Researcher: What is the starting design, and how does it sit on its target?

The target, methylated-DNA--[protein]-cysteine S-methyltransferase from the Terrabacteria group: MKEETITVHGYHFRVCYEGEEIDGIYRTEQKGKKAGSPVVQKLESQLKEYWEGERKYFDVKLQMKGTDFQIACWKALLKIPYGETRSYQEIASMVGKEKACRAVGQAIHQNPFIIVVPCHRVISKNGSLGGYFYGEDMKRHLLEIEKSEPSHGIIDYRK

The starting 68-residue minibinder: QSPFALLPRYSEAELLALARRYFTPAEYERFAEVVRAIRSGDPEALAEFGGSPADPDLFFKLYREVNR

Predicted structure:
Amino acid sequence: MKEETITVHGYHFRVCYEGEEIDGIYRTEQKGKKAGSPVVQKLESQLKEYWEGERKYFDVKLQMKGTDFQIACWKALLKIPYGETRSYQEIASMVGKEKACRAVGQAIHQNPFIIVVPCHRVISKNGSLGGYFYGEDMKRHLLEIEKSEPSHGIIDYRK
Amino acid sequence: QSPFALLPRYSEAELLALARRYFTPAEYERFAEVVRAIRSGDPEALAEFGGSPADPDLFFKLYREVNR
């Protein structure tokens, strides 16, 4: 398994890959470099297009590894349309496990493909994104891009 | 290998004991908050981390130490 760190729109990502398939995309505090491998170059380009508001869907190959339940949850996330959100309960219903909302939450927060598998599109029932003491959260920025509306307290990294 | 593979492998108490061994106090406190939020599955606790995997760097660090 190979790994590169990239920086897109001021955010840093650790990208794990093998051949032409991506095995993981993780947020990191390590500053990245320009992508070297073809598969990571493709992902980097699509992430740049997404942050610019020019791309709604990703065209990269993901190698999903996890329990059957985890994979079902991550695939359900992929069904959430760009610009829409769902509750954890709605995801539980989509995977046929209406009584497993907490287990769904656990699976979603172990998502190995940040942004590309859109866990940022899942919010609490009350619409809360929660408090954030350390500056703008990436989730708020992603949701703002998809809705084209300003969110209070979000810093634009496009400078 | 996913750094989140630690979660099903260890109990919360075991994870925190491992983290106390290898992390600074500040890293430990952050890791404990993240582990508690993830294991709860509580939408309110998880909302603080924006619905994205929180702090994968600490999970990668611990995964490396445990598998050294």

Modeller: Every structure and binding effect here is computed from how a structure prediction model judges the interface, not measured. In binder helix 1, Pro3 and Phe4 lie against target Tyr26, while Phe4 and Leu7 touch target Gln110. Helices 3 and 4 meet target Tyr88, Gly105, Gln106 and His109. In helix 5, Pro56 and Phe60 cover target Tyr26, and Asp57 forms a salt bridge with target Arg14.

Researcher: Each round is compared with the incumbent, the best design so far. Binding after R39S, in helix 3?

Modeller: Down, by prediction. Arg39 hydrogen-bonds to target Gln106 through its backbone, and the serine variant cannot be placed reliably. Serine has the same backbone, so that contact doesn't explain the loss.

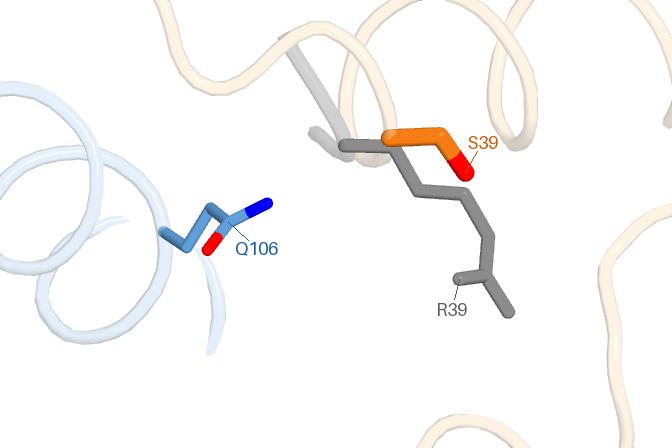
R39S near target Gln106, with the old side chain gray, the new one orange and target residues blue, as in every close-up. These views use one predicted model apiece and draw its polar contacts as dashes; the text follows the consensus of the predictions, so the two can differ.

Researcher: Is it true that S52N, in a loop, would leave binding unaffected?

Modeller: Yes, essentially unaffected in the prediction. Ser52 only grazes the target, as does asparagine. The binder shifts, bringing Phe4 and Ile38 onto target Phe133 but taking Leu46 off target Gly105 and Pro56 off target Tyr26. Gains and losses seem to cancel, and the incumbent stays.

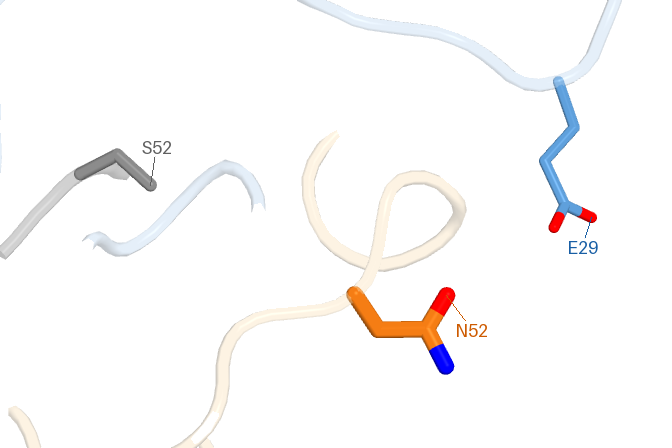
S52N near target Glu29, with the old binder laid onto the new pose.

Researcher: What happens to binding if we go with Q1V+F4Y?

Modeller: Predicted binding is roughly unchanged, so neither is kept. The binder's first residue merely brushes target Met1 either way, and tyrosine rests against target Tyr26 and Gln110 as Phe4 does. The backbone hydrogen bond from binder Gly50 to target Lys139 disappears at no evident cost.

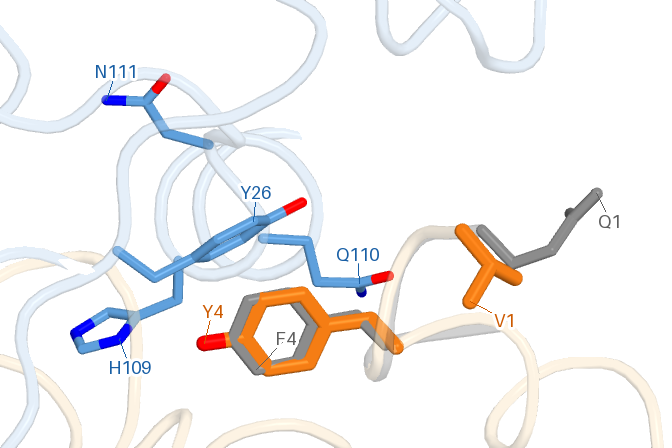
Q1V+F4Y with target Tyr26, His109, Gln110 and Asn111.

Researcher: Is L7A, in helix 1, deleterious to binding?

Modeller: Yes, it is predicted to be severely deleterious. Leu7 leans on target Gln110, and with alanine no dependable pose emerges. A methyl group probably cannot reach far enough to replace leucine's nonpolar packing.

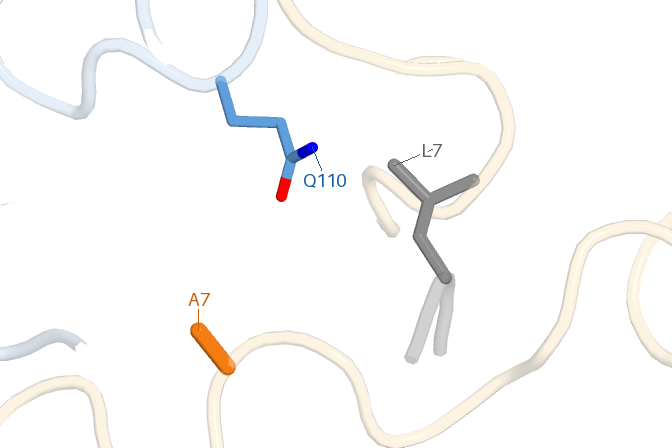
L7A near target Gln110, laid onto the earlier pose.

Researcher: Could A47E+P56F give the binder a tighter hold?

Modeller: No, a far looser hold is predicted. Ala47 in helix 4 skims target Leu129 and Gly130, and Pro56 sits on target Tyr26. The variant has no reliable placement. Both mutations add bulk and one adds charge, but this round cannot apportion blame.

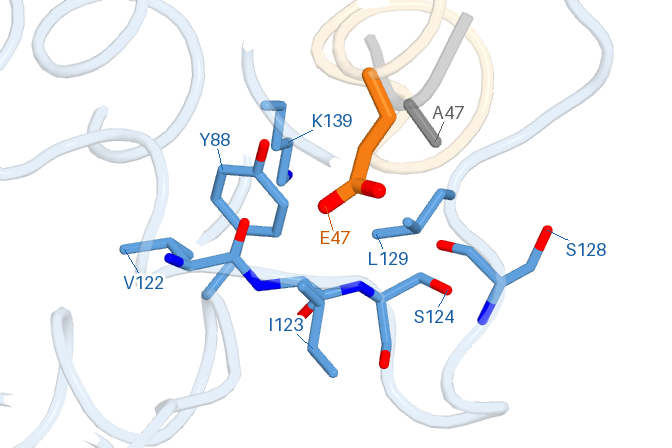
A47E near target Tyr88, Ser124, Leu129 and Lys139, laid onto the earlier pose.

Researcher: Does P53T, in the loop before helix 5, compromise recognition?

Modeller: Yes, predicted recognition is compromised. Pro53 nestles against target Asn111 and Ile114, while the threonine variant's position is uncertain. Proline restricts the backbone, so it may hold this loop in a shape that fits.

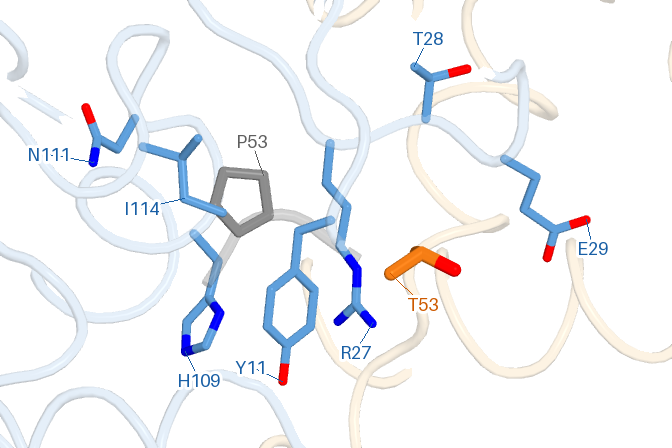
P53T near target His109, Asn111 and Ile114, laid onto the earlier pose.

Researcher: Binding after P56F alone?

Modeller: Down, the model says, and again without a trustworthy pose. Proline is compact against target Tyr26 and suits the start of a helix, both plausible advantages over phenylalanine. The drop is smaller than with A47E included, suggesting the glutamate does harm of its own.

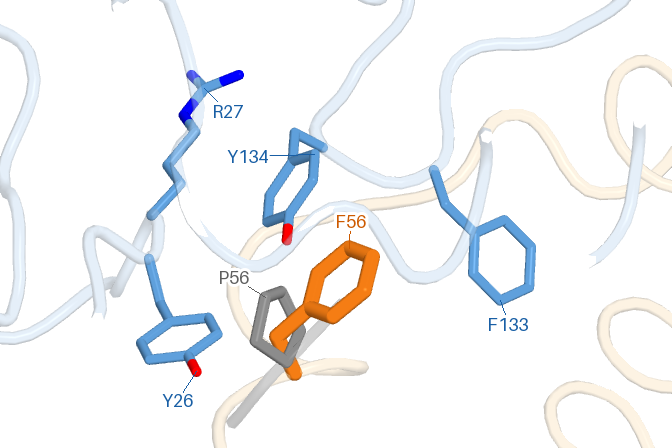
P56F with target Tyr26, Arg27, Phe133 and Tyr134.

Researcher: Is it true that P3F+P56D would leave binding unaffected?

Modeller: No, predicted binding would drop sharply. Both binder prolines touch target Tyr26, and the variant cannot be positioned with confidence. Aspartate is probably a poor partner for that aromatic ring, though P3F may contribute too.

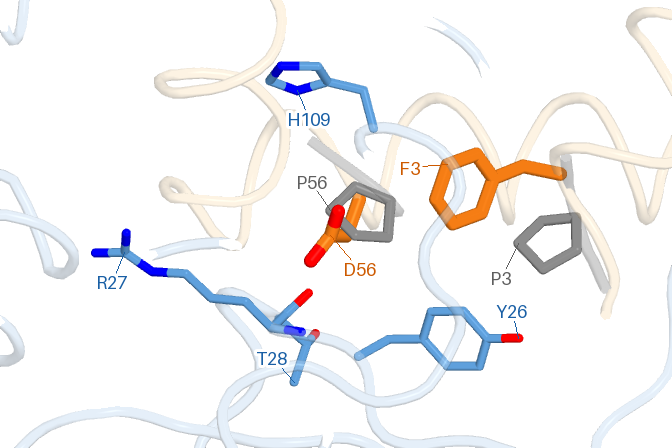
P3F+P56D near target Tyr26, Arg27, Thr28 and His109, laid onto the earlier pose.

Researcher: What happens if we go with G41L+L46Q?

Modeller: Predicted binding gets much weaker. Gly41 lies in a loop just short of target Arg102 and Gln106, while Leu46 presses on target Gly105 and His109. No convincing pose remains. Leucine could strain the turn, or glutamine could spoil a nonpolar contact; the two aren't separated.

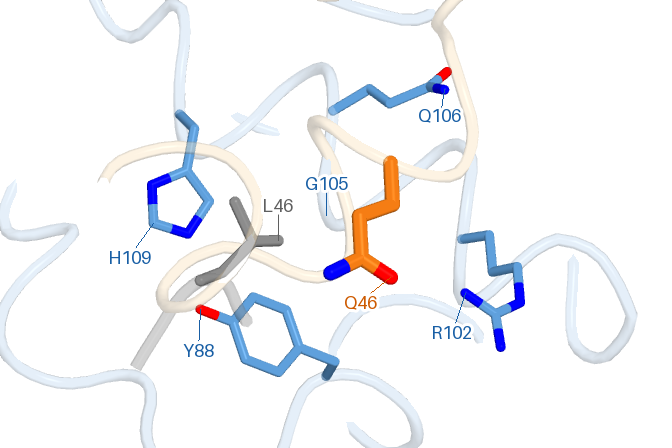
L46Q near target Gly105, Gln106 and His109, laid onto the earlier pose.

Researcher: Is I38Q, in helix 3, deleterious to binding?

Modeller: No, it is predicted to be advantageous, and it becomes the incumbent. Ile38 hardly reaches target Gln106, His109 and Gln110. Gln38 gains a backbone hydrogen bond to target Gln106, although binder Gly50 loses its bond to target Lys139. An amide likely suits this polar stretch better than a branched hydrocarbon.

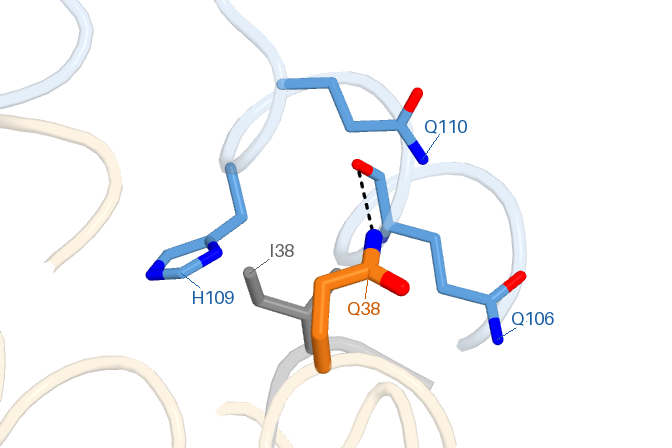
I38Q with target Gln106, His109 and Gln110.

Researcher: With I38Q in place, could A47V+P56V give a tighter hold?

Modeller: No, the modelled hold is looser. Val47 reaches target Gly130, which alanine only skims, and Val56 touches target Tyr134 as well as Tyr26. But the binder shifts, and its Leu46 leaves target Gly105. Added contacts need not mean a better fit, and either valine could be responsible.

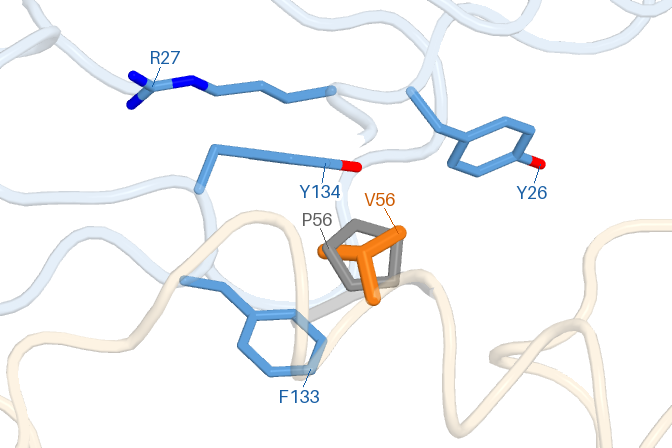
P56V with target Tyr26, Arg27, Phe133 and Tyr134.

Researcher: Does R39E+F60W compromise recognition?

Modeller: Yes, recognition is expected to suffer. Glu39 keeps the backbone bond to target Gln106, and Trp60 covers target Arg14 and Tyr26 as phenylalanine does. Binder Pro56 gains target Arg27, while Phe4 loses target Tyr26. Charge reversal or the larger ring might be at fault, but the contacts don't settle it.

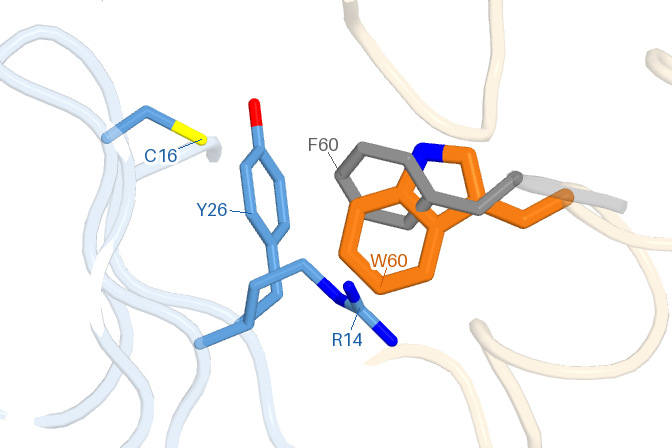
F60W with target Arg14, Cys16 and Tyr26.

Researcher: Binding after P43Q+F49H, both in helix 4?

Modeller: Up, by prediction, and the pair joins I38Q in the incumbent. Gln43 lies against target Tyr88 as proline does, and binder position 49 has no lasting target contact either way. The pose moves: Phe4 meets target Phe133, Asp42 forms a salt bridge with target Arg102, and Ala47 settles on target Gly130, while Pro56 leaves target Tyr26. The gain may come from this reseating, with neither mutation isolated.

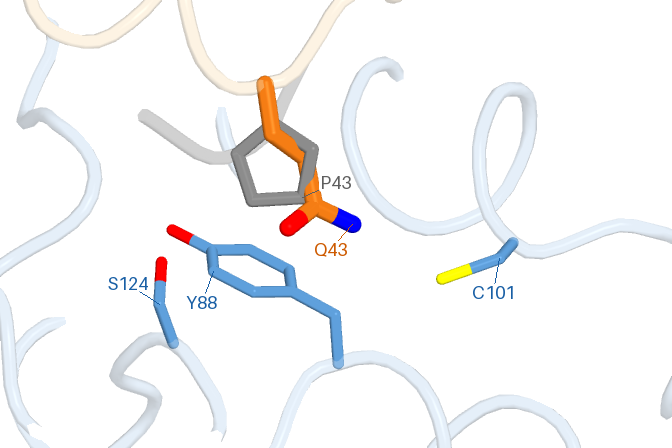
P43Q with target Tyr88, Cys101 and Ser124.

Researcher: Is it true that F4I+P8N, in helix 1, would leave binding unaffected?

Modeller: No, predicted binding would rise, and both are carried forward. Ile4 keeps target Gln110 and trades target Phe133 for Trp74. Asn8 hydrogen-bonds to target Gln70, where proline offers no steady contact. Binder Gln43 also gains hydrogen bonds to target Tyr88 and the Gly131 backbone, though Asp42 loses its salt bridge. Nonpolar packing on tryptophan and amide pairing both look helpful, but the credit is shared.

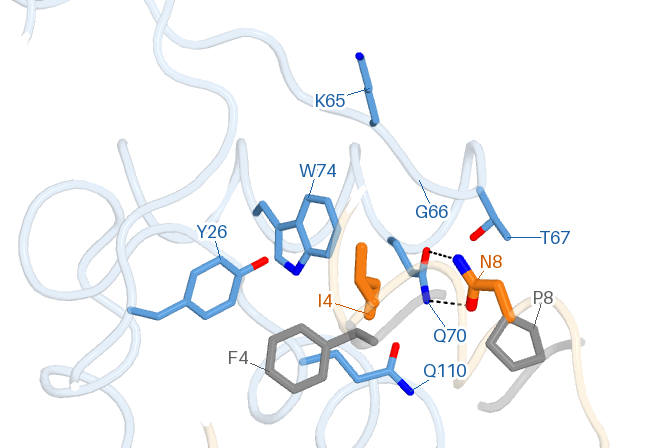
F4I+P8N with target Tyr26, Gln70, Trp74 and Gln110.

Researcher: What happens if we go with A54K+P56H, in helix 5?

Modeller: Binding is predicted to get much weaker. Ala54 rests on target Glu29, which lysine only brushes. Pro56 by now fits against target Arg27, Phe133 and Tyr134; histidine keeps the two aromatics and bonds to the Phe133 backbone, but loses Arg27. Binder Gln43 and Gly50 also lose hydrogen bonds to target Gly131 and His109 respectively, suggesting a wider disturbance.

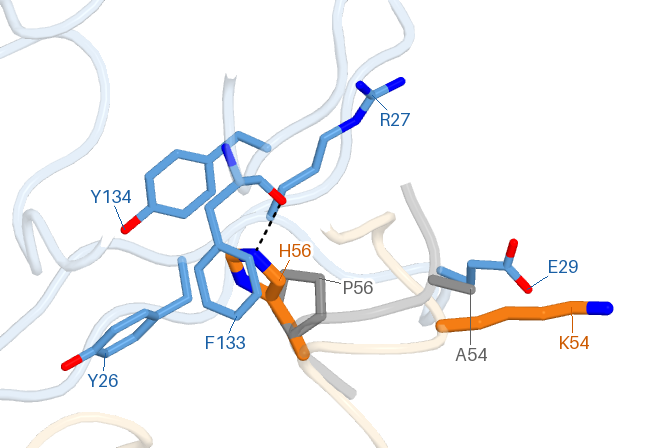
A54K+P56H with target Tyr26, Arg27, Glu29, Phe133 and Tyr134.

Researcher: Is E33A+A54K deleterious to binding?

Modeller: No, it is predicted to be neutral, and the incumbent stands. Binder position 33 makes no consistent target contact, and Lys54 touches target Glu29 as alanine does. Binder Val34 picks up target Phe133, while Ile4 slips off target Trp74.

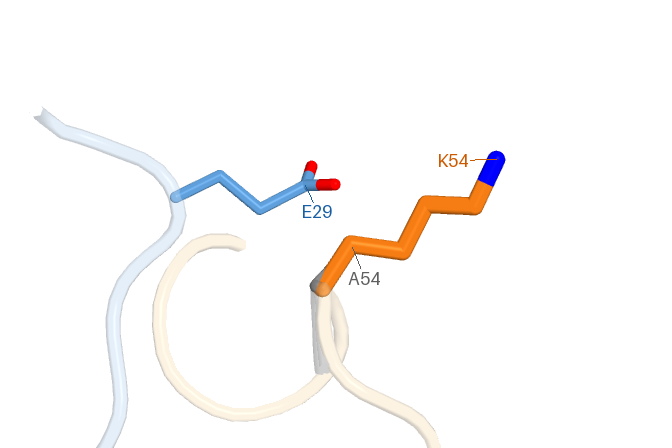
A54K, from the E33A+A54K variant, with target Glu29.

Researcher: Could A54K+F59R give a tighter hold?

Modeller: No, the predicted hold is far looser, with no dependable pose. In the incumbent, Ala54 meets target Glu29 and Phe59 lies against target Phe133. Since Lys54 is tolerated alongside E33A, suspicion falls on replacing an aromatic contact with a charged arginine.

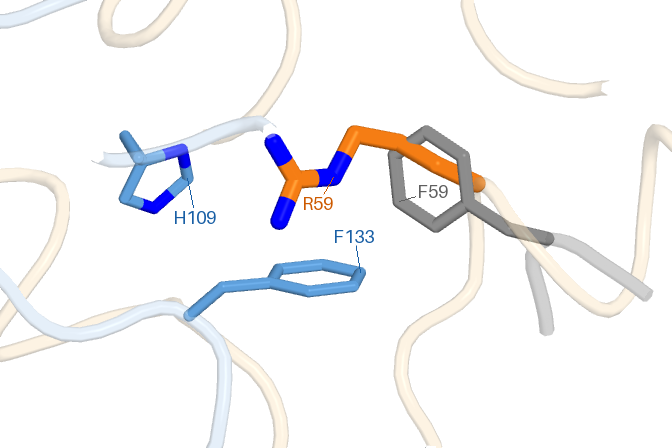
F59R near target His109 and Phe133, laid onto the earlier pose.

Researcher: Does A54K alone compromise recognition?

Modeller: No, predicted recognition is unaffected, so it isn't kept. Lysine rests on target Glu29 like alanine, with no salt bridge despite the opposite charges. This points to P56H and F59R as the main causes of the large losses in their pairs.

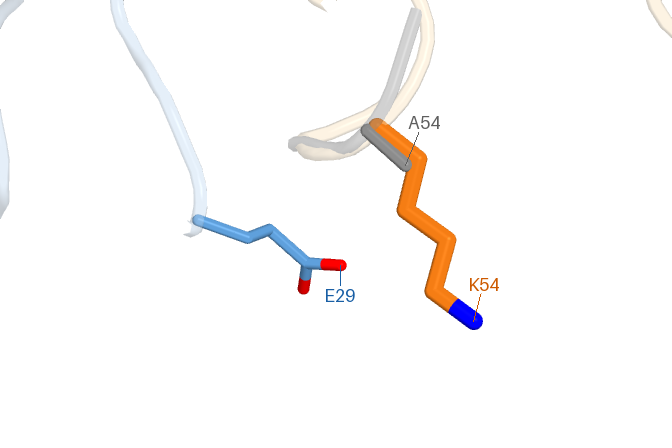
A54K with target Glu29.

Researcher: Which design comes out best overall?

Modeller: The one carrying F4I+P8N+I38Q+P43Q+F49H. It is predicted to bind far better than the start, with a confidently modelled interface.

Its sequence: QSPIALLNRYSEAELLALARRYFTPAEYERFAEVVRAQRSGDQEALAEHGGSPADPDLFFKLYREVNR

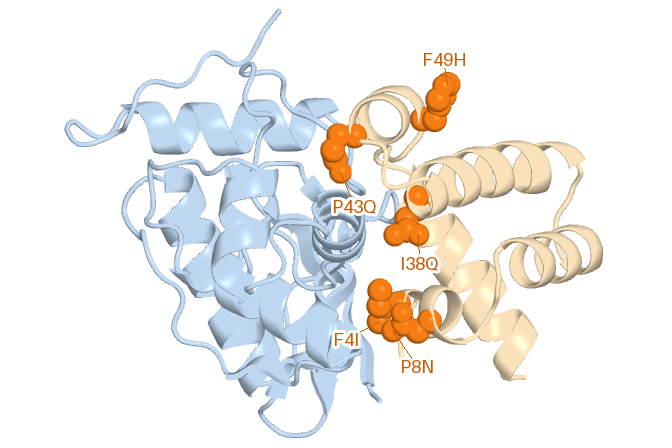
The final complex, with the target pale blue, the binder pale orange and side chains that differ from the start as orange spheres.

Researcher: So what does this target want from a binder?

Modeller: The predictions favor nonpolar contacts flanked by amides. In binder helix 1, they favor Leu7 against target Gln110 and, as a pair, Ile4 by target Trp74 and Asn8 by target Gln70. Gln38 suits the polar helix bearing target Gln106, His109 and Gln110. Gln43, introduced together with His49, hydrogen-bonds to target Tyr88, and Leu46 rests on target His109.

In helix 5, they favor compact Pro56 against target Arg27, Phe133 and Tyr134, and aromatic Phe59 on target Phe133. Phe60 covers target Arg14, Cys16 and Tyr26, while Asp57 and Arg64 form salt bridges with target Arg14 and Glu3 respectively, though those two binder residues are never varied.

They argue against shrinking binder Leu7, replacing Arg39 or Pro53, adding bulk or charge at position 47, and putting charge at position 59. Every variant lacking Pro56 fares worse. Binder positions 1, 33, 52 and 54 tolerate the mutations tried, but show no predicted gain.